Student: The target is a transcriptional regulator from Elizabethkingia meningoseptica: MNLNTKLRKLRNLRKISQAEIADTLQVSQTAYNKWEAGTAIPSLNNILKISRFYDIYIEELINEDPIHIFEIIGKRVKLTEKLAYSITKNQNEIIQLIRQQNELLSGILKG

The starting antibody Fv, numbered sequentially along each chain, is: VH: QVQLVQSGAEVKKPGSSVKVSCKASGYNIEINDLHWVRQAPGQGLEWMGWINPLLETTQYNEKFKGRVTITADKSTSTAYMELSSLRSEDTAVYYCARRENTSLYWGQGTTVTVSS VL: DIQMTQSPSSLSASVGDRVTITCKASQNIDDYLAWYQQKPGKAPKSLISSASTLQSGVPSRFSGSGSGTDFTLTISSLQPEDFATYFCQQGDSSRRTFGQGTKVEIK

Structure prediction before any mutation:
């Protein structure tokens, strides 16, 4: 799956207009539209912003393997890293985080 | 769902500042834009601005240019809106709201009263 | 700015009536439109997202339709708890704009 198709799918999952995500990324809507149309490629800095906005690894954006996109669509979360960070801060918050996880994360902590 | 809990009501004098907090609770926190919207008594809803906490991107309504500052502290899952140089016309309920799809999901509101 | 014009500004209706509220955008916003219900002293509550998607916990008597510039919120059989003010909101730009509101009064 090409980058332009991934960008369109990720944006549509969030129900964000091109105008709104362009504002979020601090680029013109025209520049963003060209990325989704496949007539321009985002700069590395913009790819980094996109990966942070969607909370995905850069390789998942630039890799043509559609399986990684389905993991993102399923709202797969890096719970282990978030949970470890939350444990050092507040154990009560960890219980709440576990309760909100999907079944893929169900074996780590239980409230 | 993430719940938004705002700080309590405030009474302020003209010319002062107010800082309203908005704490997200629940551990399924998504990285979404957080909006601030106010509603003066008997009036409609007025958009003040928004922040994306991950990208630290902000935009403000030009009506409030120079008076509003929106910030977020990711370590406490708390956003803040500060409105300076308060006027009596700033008396309103101030809402934070997270975006999900096309909709906003609102905190309970914070009443700010500006009177001498 | 995308201006949202709501009509009527207020209406009175009886329990069981069909109520229709309209919202017009000053430019095409596709289906990036939301509807809210607000009761006195309360925060707005989301009813409809993406012009027609009913939100969780919202009774099926509420429905939304439209795309582009013309949108409609319909309450098929008005109930006493539907006494409130209703707002539309465009979500086509990062700056959100809202209709002026429609106050629904029940006798």
């Amino acid at each position: 799956m090409n980058l332009n198709t991934k960008l369109r799918k990720l944006r549509n999952l969030r129900k964000i207009s091109q105008a709104e995500i362009a504002d979020t990324l601090q680029v013109s809507q025209t520049a963003y539209n060209k990325w989704e149309a496949g007539t321009a490629i985002p700069s590395l800095n913009n790819i980094l912003k996109i990966s942070r906005f969607y909370d995905i690894y850069i390789e998942e954006l630039i890799n043509e393997d559609p399986i990684h996109i389905f993991e993102i669509i399923g709202k797969r979360v890096k719970l282990t890293e978030k949970l470890a960070y939350s444990i050092t801060k507040n154990q009560n918050e960890i219980i709440q985080l576990i309760r909100q996880q999907n079944e893929l994360l169900s074996g780590i902590l239980k409230g | 769902q993430v719940q938004l809990v705002q700080s309590g009501a405030e009474v302020k004098k003209p010319g002062s500042s107010v800082k309203v907090s908005c704490k997200a609770s629940g551990y399924n926190i998504e990285i979404n834009d957080l909006h601030w919207v106010r509603q003066a008594p008997g009036q409609g809803l007025e958009w003040m601005g928004w922040i994306n906490p991950l990208l630290e991107t902000t935009q403000y309504n030009e009506k409030f240019k120079g008076r509003v500052t929106i910030t977020a502290d990711k370590s406490t899952s708390t956003a803040y809106m500060e409105l300076s140089s308060l006027r009596s016309e700033d008396t309103a309920v101030y809402y934070c709201a997270r975006r999900e799809n096309t909709s906003l999901y609102w905190g309970q509101g914070t009443t700010v009263t500006v009177s001498s | 700015d995308i201006q949202m014009t709501q009509s009527p500004s207020s209406l009175s209706a009886s329990v069981g009536d069909r109520v229709t509220i309209t919202c017009k955008a000053s430019q095409n916003i596709d289906d990036y439109l939301a509807w809210y219900q607000q009761k006195p002293g309360k925060a707005p509550k989301s009813l409809i997202s993406s012009a027609s998607t009913l939100q969780s916990g919202v009774p099926s008597r509420f429905s939304g339709s439209g795309s582009g510039t013309d949108f409609t919120l319909t309450i098929s059989s008005l109930q006493p708890e539907d006494f409130a003010t209703y707002f539309c909101q465009q979500g086509d730009s990062s700056r959100r704009t809202f209709g002026q509101g429609t106050k629904v009064e029940i006798k």

Tutor: All structures and binding outcomes here are computer predictions, not measurements.

Student: What does heavy-chain N52E+L54I do?

Tutor: Predicted affinity rises, and this becomes the baseline. In CDR-H2, E52 keeps asparagine's contact with target T24 and also reaches F53, while I54 retains the packing and backbone hydrogen bond with target R52. Neighbouring heavy-chain L55 gains contacts with target L25 and R52. The loop may fit these helices more snugly, though neither mutation can be credited alone.

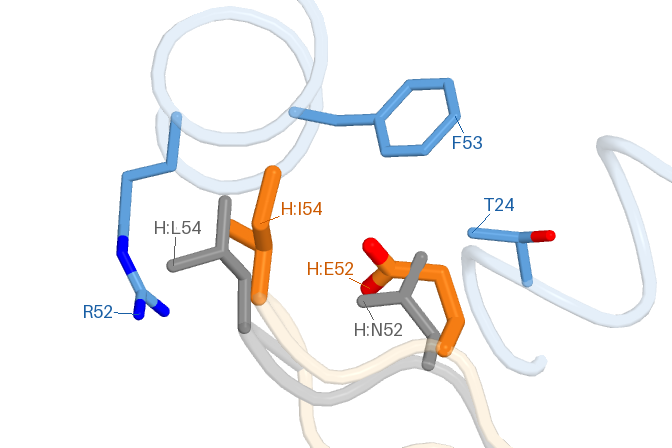
Heavy-chain N52E+L54I, with old side chains gray, new ones orange, and target T24, R52 and F53 blue. Only one of the repeated predictions is pictured each time, with dashes for its possible hydrogen bonds; the text follows the consensus of the predictions, so the two can differ.

Student: And heavy-chain L55I+N101P?

Tutor: Predicted affinity falls sharply, with no reliable binding pose. In the baseline, L55 rests against target T24, L25, K49 and R52, and N101 in CDR-H3 touches target K15. Isoleucine's earlier branching may fit poorly, or proline may distort its loop.

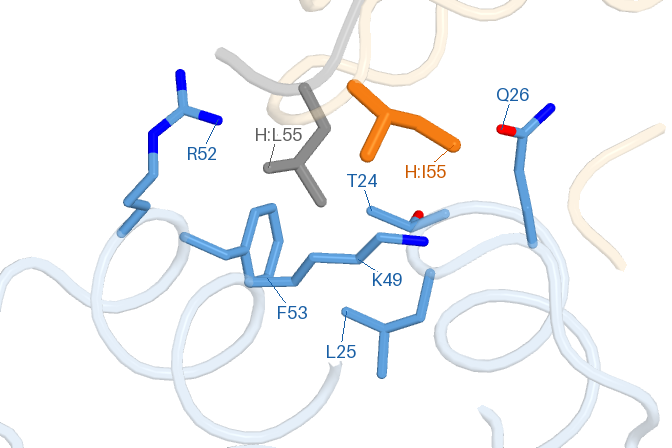
Heavy-chain L55I with target T24, L25, Q26, K49, R52 and F53.

Student: What about heavy-chain I54V+L55W?

Tutor: There is a large fall in predicted affinity, and the antibody cannot be placed confidently. Valine shortens the side chain lying against target R52, while tryptophan may be too bulky for the space L55 fills between the target's helices.

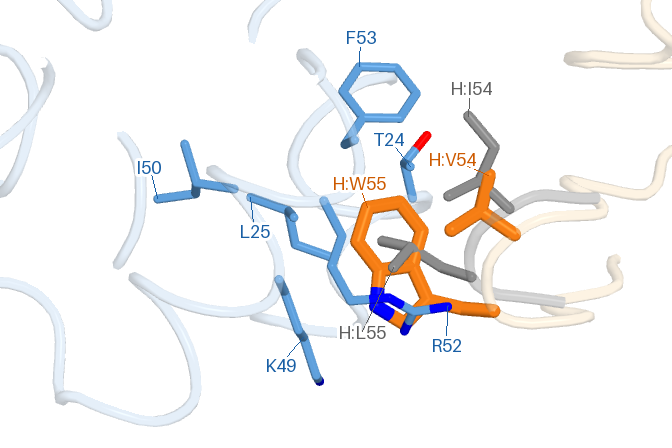
Heavy-chain I54V+L55W with target T24, L25, K49, I50, R52 and F53.

Student: How does heavy-chain R99L fare?

Tutor: Predicted affinity falls steeply, leaving no dependable pose. This CDR-H3 arginine forms a salt bridge with target E20, hydrogen-bonds to the backbone of R14 and packs against I16. Leucine can make neither polar interaction, which probably explains the loss.

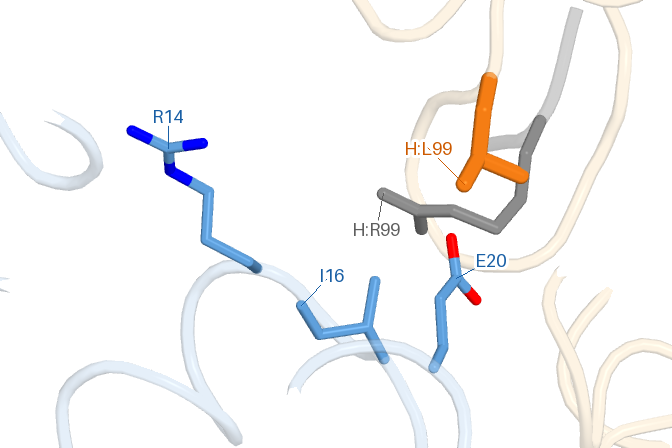
Heavy-chain R99L with target R14, I16 and E20.

Student: What happens with light-chain Y32W+D92E?

Tutor: Predicted affinity falls. In CDR-L1, W32 still touches target I16 and S17 and adds K15, but loses tyrosine's hydrogen bond to R11. In CDR-L3, E92 keeps the backbone hydrogen bond to target S17. Meanwhile, heavy-chain R99 loses its contact with target I16 and its salt bridge to E20. The lost interactions may outweigh the added packing.

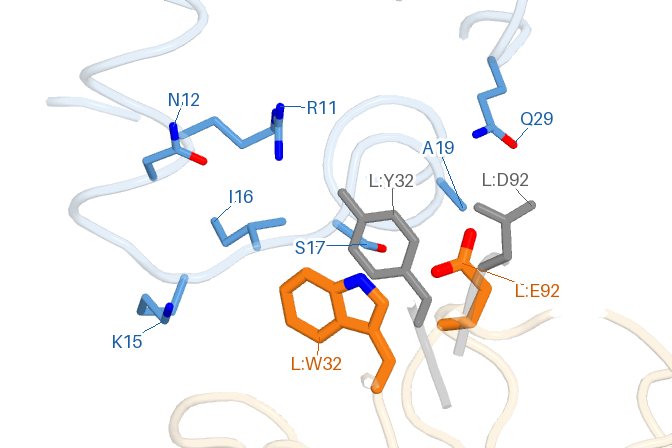
Light-chain Y32W+D92E with target R11, K15, I16, S17 and nearby residues.

Student: And light-chain Y32D+S94T?

Tutor: This brings a steep fall in predicted affinity, and no trustworthy pose. Aspartate removes the ring that lies against target I16 and S17, along with the group bonding to R11. Threonine keeps a hydroxyl but may crowd the spot where S94 hydrogen-bonds to target D23. Either could be responsible.

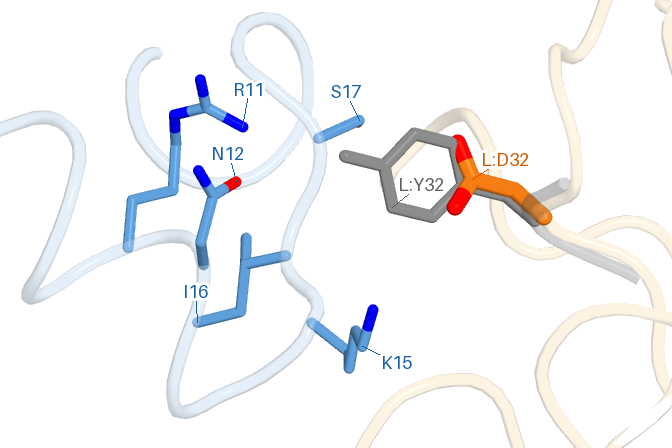
Light-chain Y32D with target R11, N12, K15, I16 and S17.

Student: What about heavy-chain I54L + light-chain R96Y?

Tutor: Predicted affinity falls far below the baseline, and the pose is uncertain. I54L restores the starting leucine, which makes the same kinds of contact with target R52. R96Y removes a CDR-L3 salt bridge to target E20. The pair is unfavorable in this setting, but that doesn't establish what either mutation does alone.

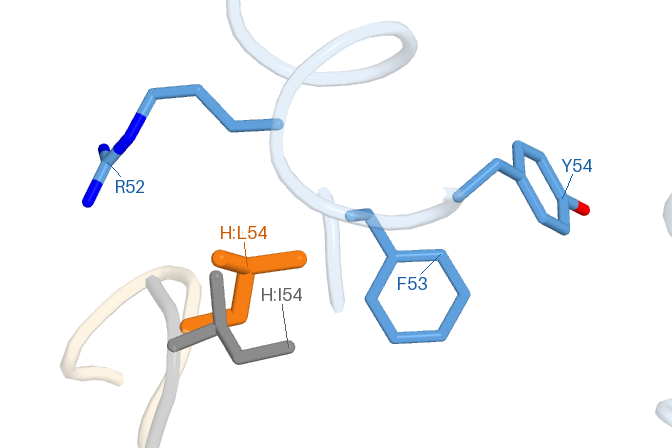
Heavy-chain I54L with target R52, F53 and Y54.

Student: How about heavy-chain Q59Y + light-chain D92L?

Tutor: Predicted affinity falls heavily, without a convincing pose. In the baseline, Q59 touches and hydrogen-bonds to target D23, and D92 makes its backbone bond to target S17. Tyrosine may not match glutamine's geometry, and leucine may suit the polar surroundings poorly.

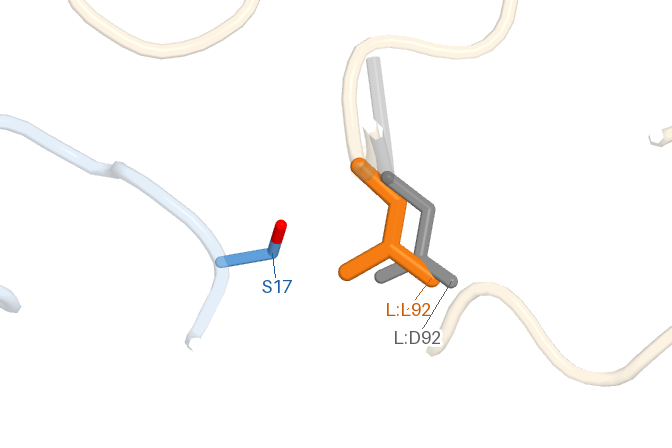
Light-chain D92L with target S17.

Student: What does heavy-chain N101L do?

Tutor: Predicted affinity is about unchanged, so the baseline stays. Leucine keeps the contact with target K15 and adds R14. Target K15 also gains packing from heavy-chain T102 and a salt bridge from light-chain D31. Extra contacts do not necessarily improve a prediction.

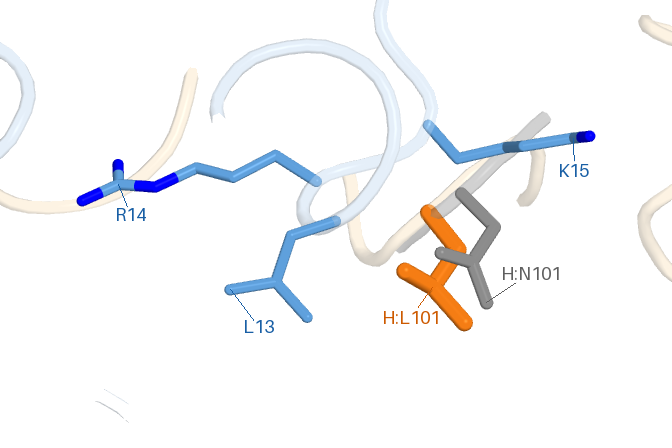
Heavy-chain N101L with target L13, R14 and K15.

Student: And light-chain S93Y+R96G?

Tutor: The fall in predicted affinity is large, and no clear pose emerges. S93 only grazes target S17 and E20, so a bulky ring there may be awkward. Glycine removes R96's salt bridge to target E20, and could also leave a cavity or loosen the loop.

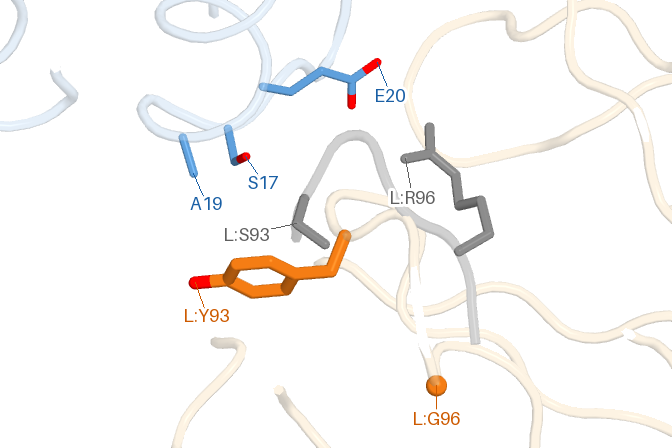
Light-chain S93Y+R96G with target S17, A19 and E20.

Student: What comes of heavy-chain D33S?

Tutor: Predicted affinity rises, making this the new baseline. The CDR-H1 aspartate sits near target E20, another negative charge, whereas serine makes no persistent target contact. Relief of repulsion is the likely benefit. Heavy-chain T102 and light-chain D31 also engage target K15, but those contacts appear with heavy-chain N101L too, without a gain.

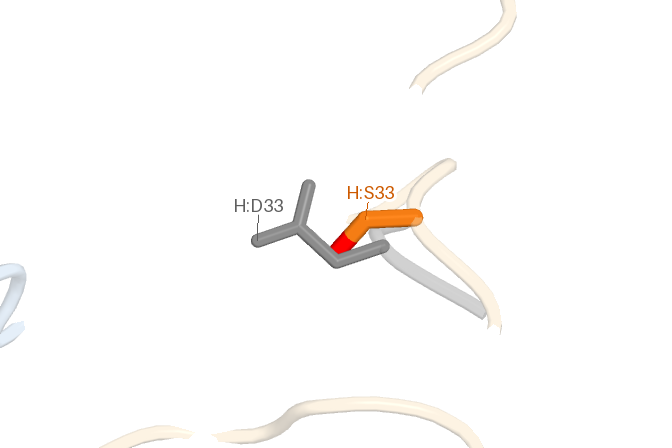
Heavy-chain D33S, with no target residue close enough to draw.

Student: What about heavy-chain E52M + light-chain D92Y?

Tutor: Predicted affinity falls sharply. Y92 keeps the backbone bond to target S17 and adds packing against S17 and A19, while M52 holds target F53 but loses T24. The pose shifts, and the heavy chain gives up L55's contact with target L25, T57's hydrogen bond to the target T24 backbone, and Q59's packing against target D23. The local gain seems to come at the expense of CDR-H2's fit.

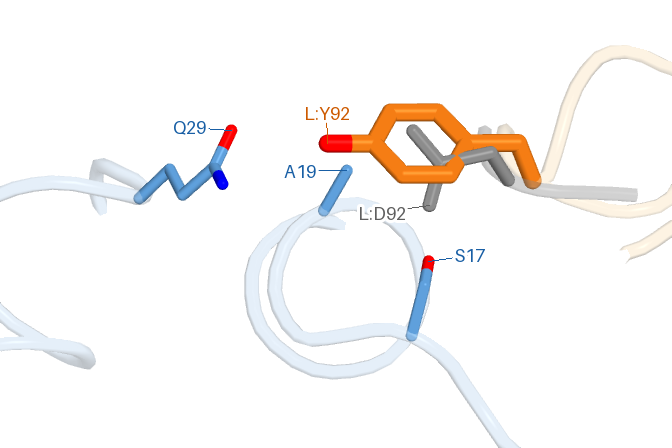
Light-chain D92Y with target S17, A19 and Q29.

Student: How does light-chain S50Y+D92T fare?

Tutor: It falls a long way in predicted affinity, with no reliable placement. S50 in CDR-L2 only brushes target K15, and tyrosine may not fit there. Threonine's branching might disturb the backbone bond from position 92 to target S17. Both explanations are tentative.

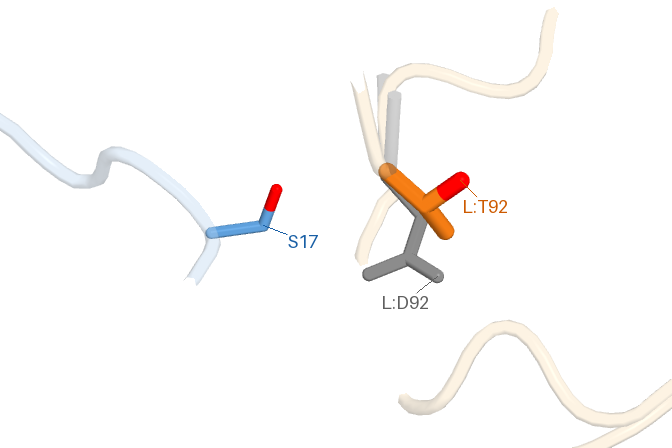
Light-chain D92T with target S17.

Student: And heavy-chain I29W + light-chain D92V?

Tutor: Again predicted affinity falls steeply, and the pose is unresolved. I29 in CDR-H1 contacts target V77, and tryptophan needs much more room. Valine puts a branched, nonpolar group beside target S17. Every variant replacing light-chain D92 fares worse, although each carries a second mutation.

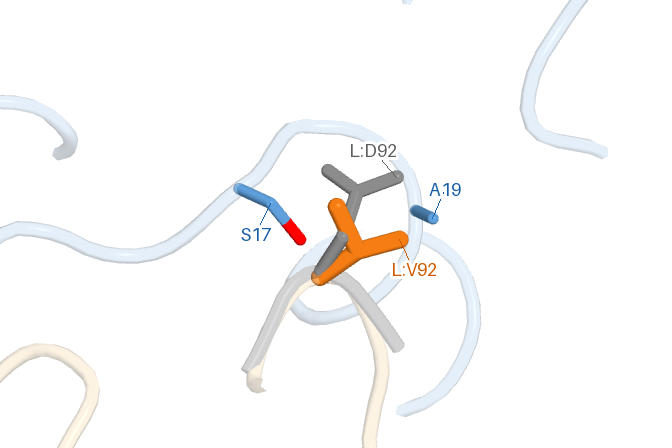
Light-chain D92V with target S17 and A19.

Student: What happens with light-chain G91S+R96Y?

Tutor: Predicted affinity rises, and both mutations enter the baseline. Y96 trades the salt bridge to target E20 for a hydrogen bond and packing, while S91, like glycine, only skims target S17 and E20. Heavy-chain W50 gains contact with target D23, and heavy-chain R99 adds a hydrogen bond to the target K15 backbone. Heavy-chain Q59 and N101 lose their packing against target D23 and K15, respectively.

Light-chain R96Y also appears in the much poorer variant with heavy-chain I54L. Here it accompanies light-chain S91 and heavy-chain S33 and I54, so context seems to matter, though the decisive difference is unknown.

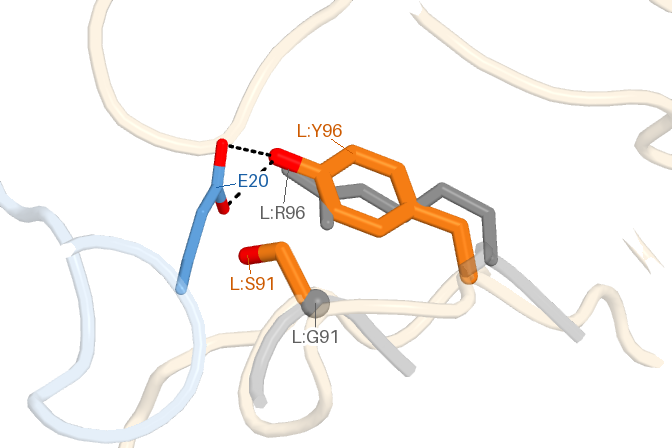
Light-chain G91S+R96Y with target E20.

Student: What does heavy-chain R99I do?

Tutor: Predicted affinity falls drastically, and no credible pose remains. In this baseline, R99 bonds to the backbones of target R14 and K15, lies against I16 and pairs with E20. As with leucine, a hydrophobic side chain apparently cannot replace arginine's reach, charge and hydrogen bonds.

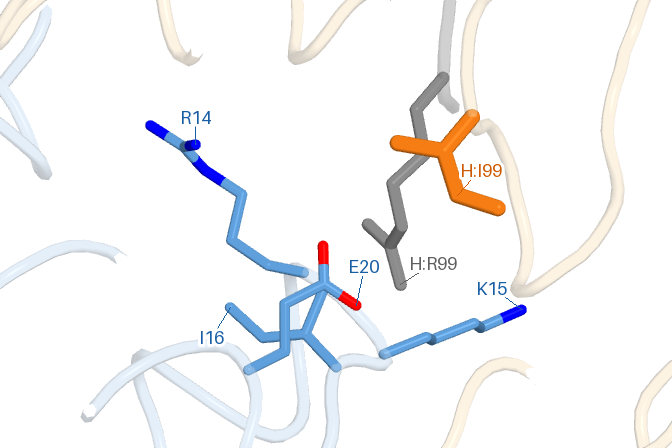
Heavy-chain R99I with target R14, K15, I16 and E20.

Student: Which design is best overall?

Tutor: The one combining heavy-chain D33S+N52E+L54I with light-chain G91S+R96Y. Its predicted affinity is far above the starting design's, and its interface is modelled confidently: VH: QVQLVQSGAEVKKPGSSVKVSCKASGYNIEINSLHWVRQAPGQGLEWMGWIEPILETTQYNEKFKGRVTITADKSTSTAYMELSSLRSEDTAVYYCARRENTSLYWGQGTTVTVSS VL: DIQMTQSPSSLSASVGDRVTITCKASQNIDDYLAWYQQKPGKAPKSLISSASTLQSGVPSRFSGSGSGTDFTLTISSLQPEDFATYFCQQSDSSRYTFGQGTKVEIK

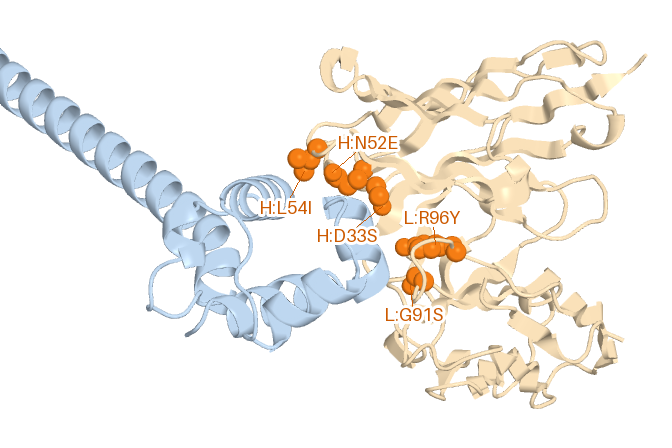
The final complex, with the target pale blue, the binder pale orange and side chains that differ from the start as orange spheres.

Student: So what does this target want from a binder?

Tutor: The predictions favor building around target E20. That means arginine at heavy-chain 99, small neutral serine rather than aspartate at heavy-chain 33, and tyrosine at light-chain 96 when accompanied by S91.

Along the target's helices, they favor a close-fitting CDR-H2. Heavy-chain W50, E52, I54 and L55 cover the patch around target T24, R52 and F53. Polar heavy-chain T57 bonds to the target T24 backbone, while heavy-chain Q59 and light-chain S94 bond to target D23.

At the target's K15 to S17 loop, the favored design has light-chain D31 for charge pairing, D92 making a backbone hydrogen bond, and Y32 for aromatic packing plus a bond to target R11.

The predictions argue most clearly against hydrophobic replacements for heavy-chain R99. Replacing heavy-chain L55 or light-chain Y32 or D92 also looks risky, though that evidence comes only from paired mutations. They do not favor added packing that comes with the loss of established polar contacts across the interface.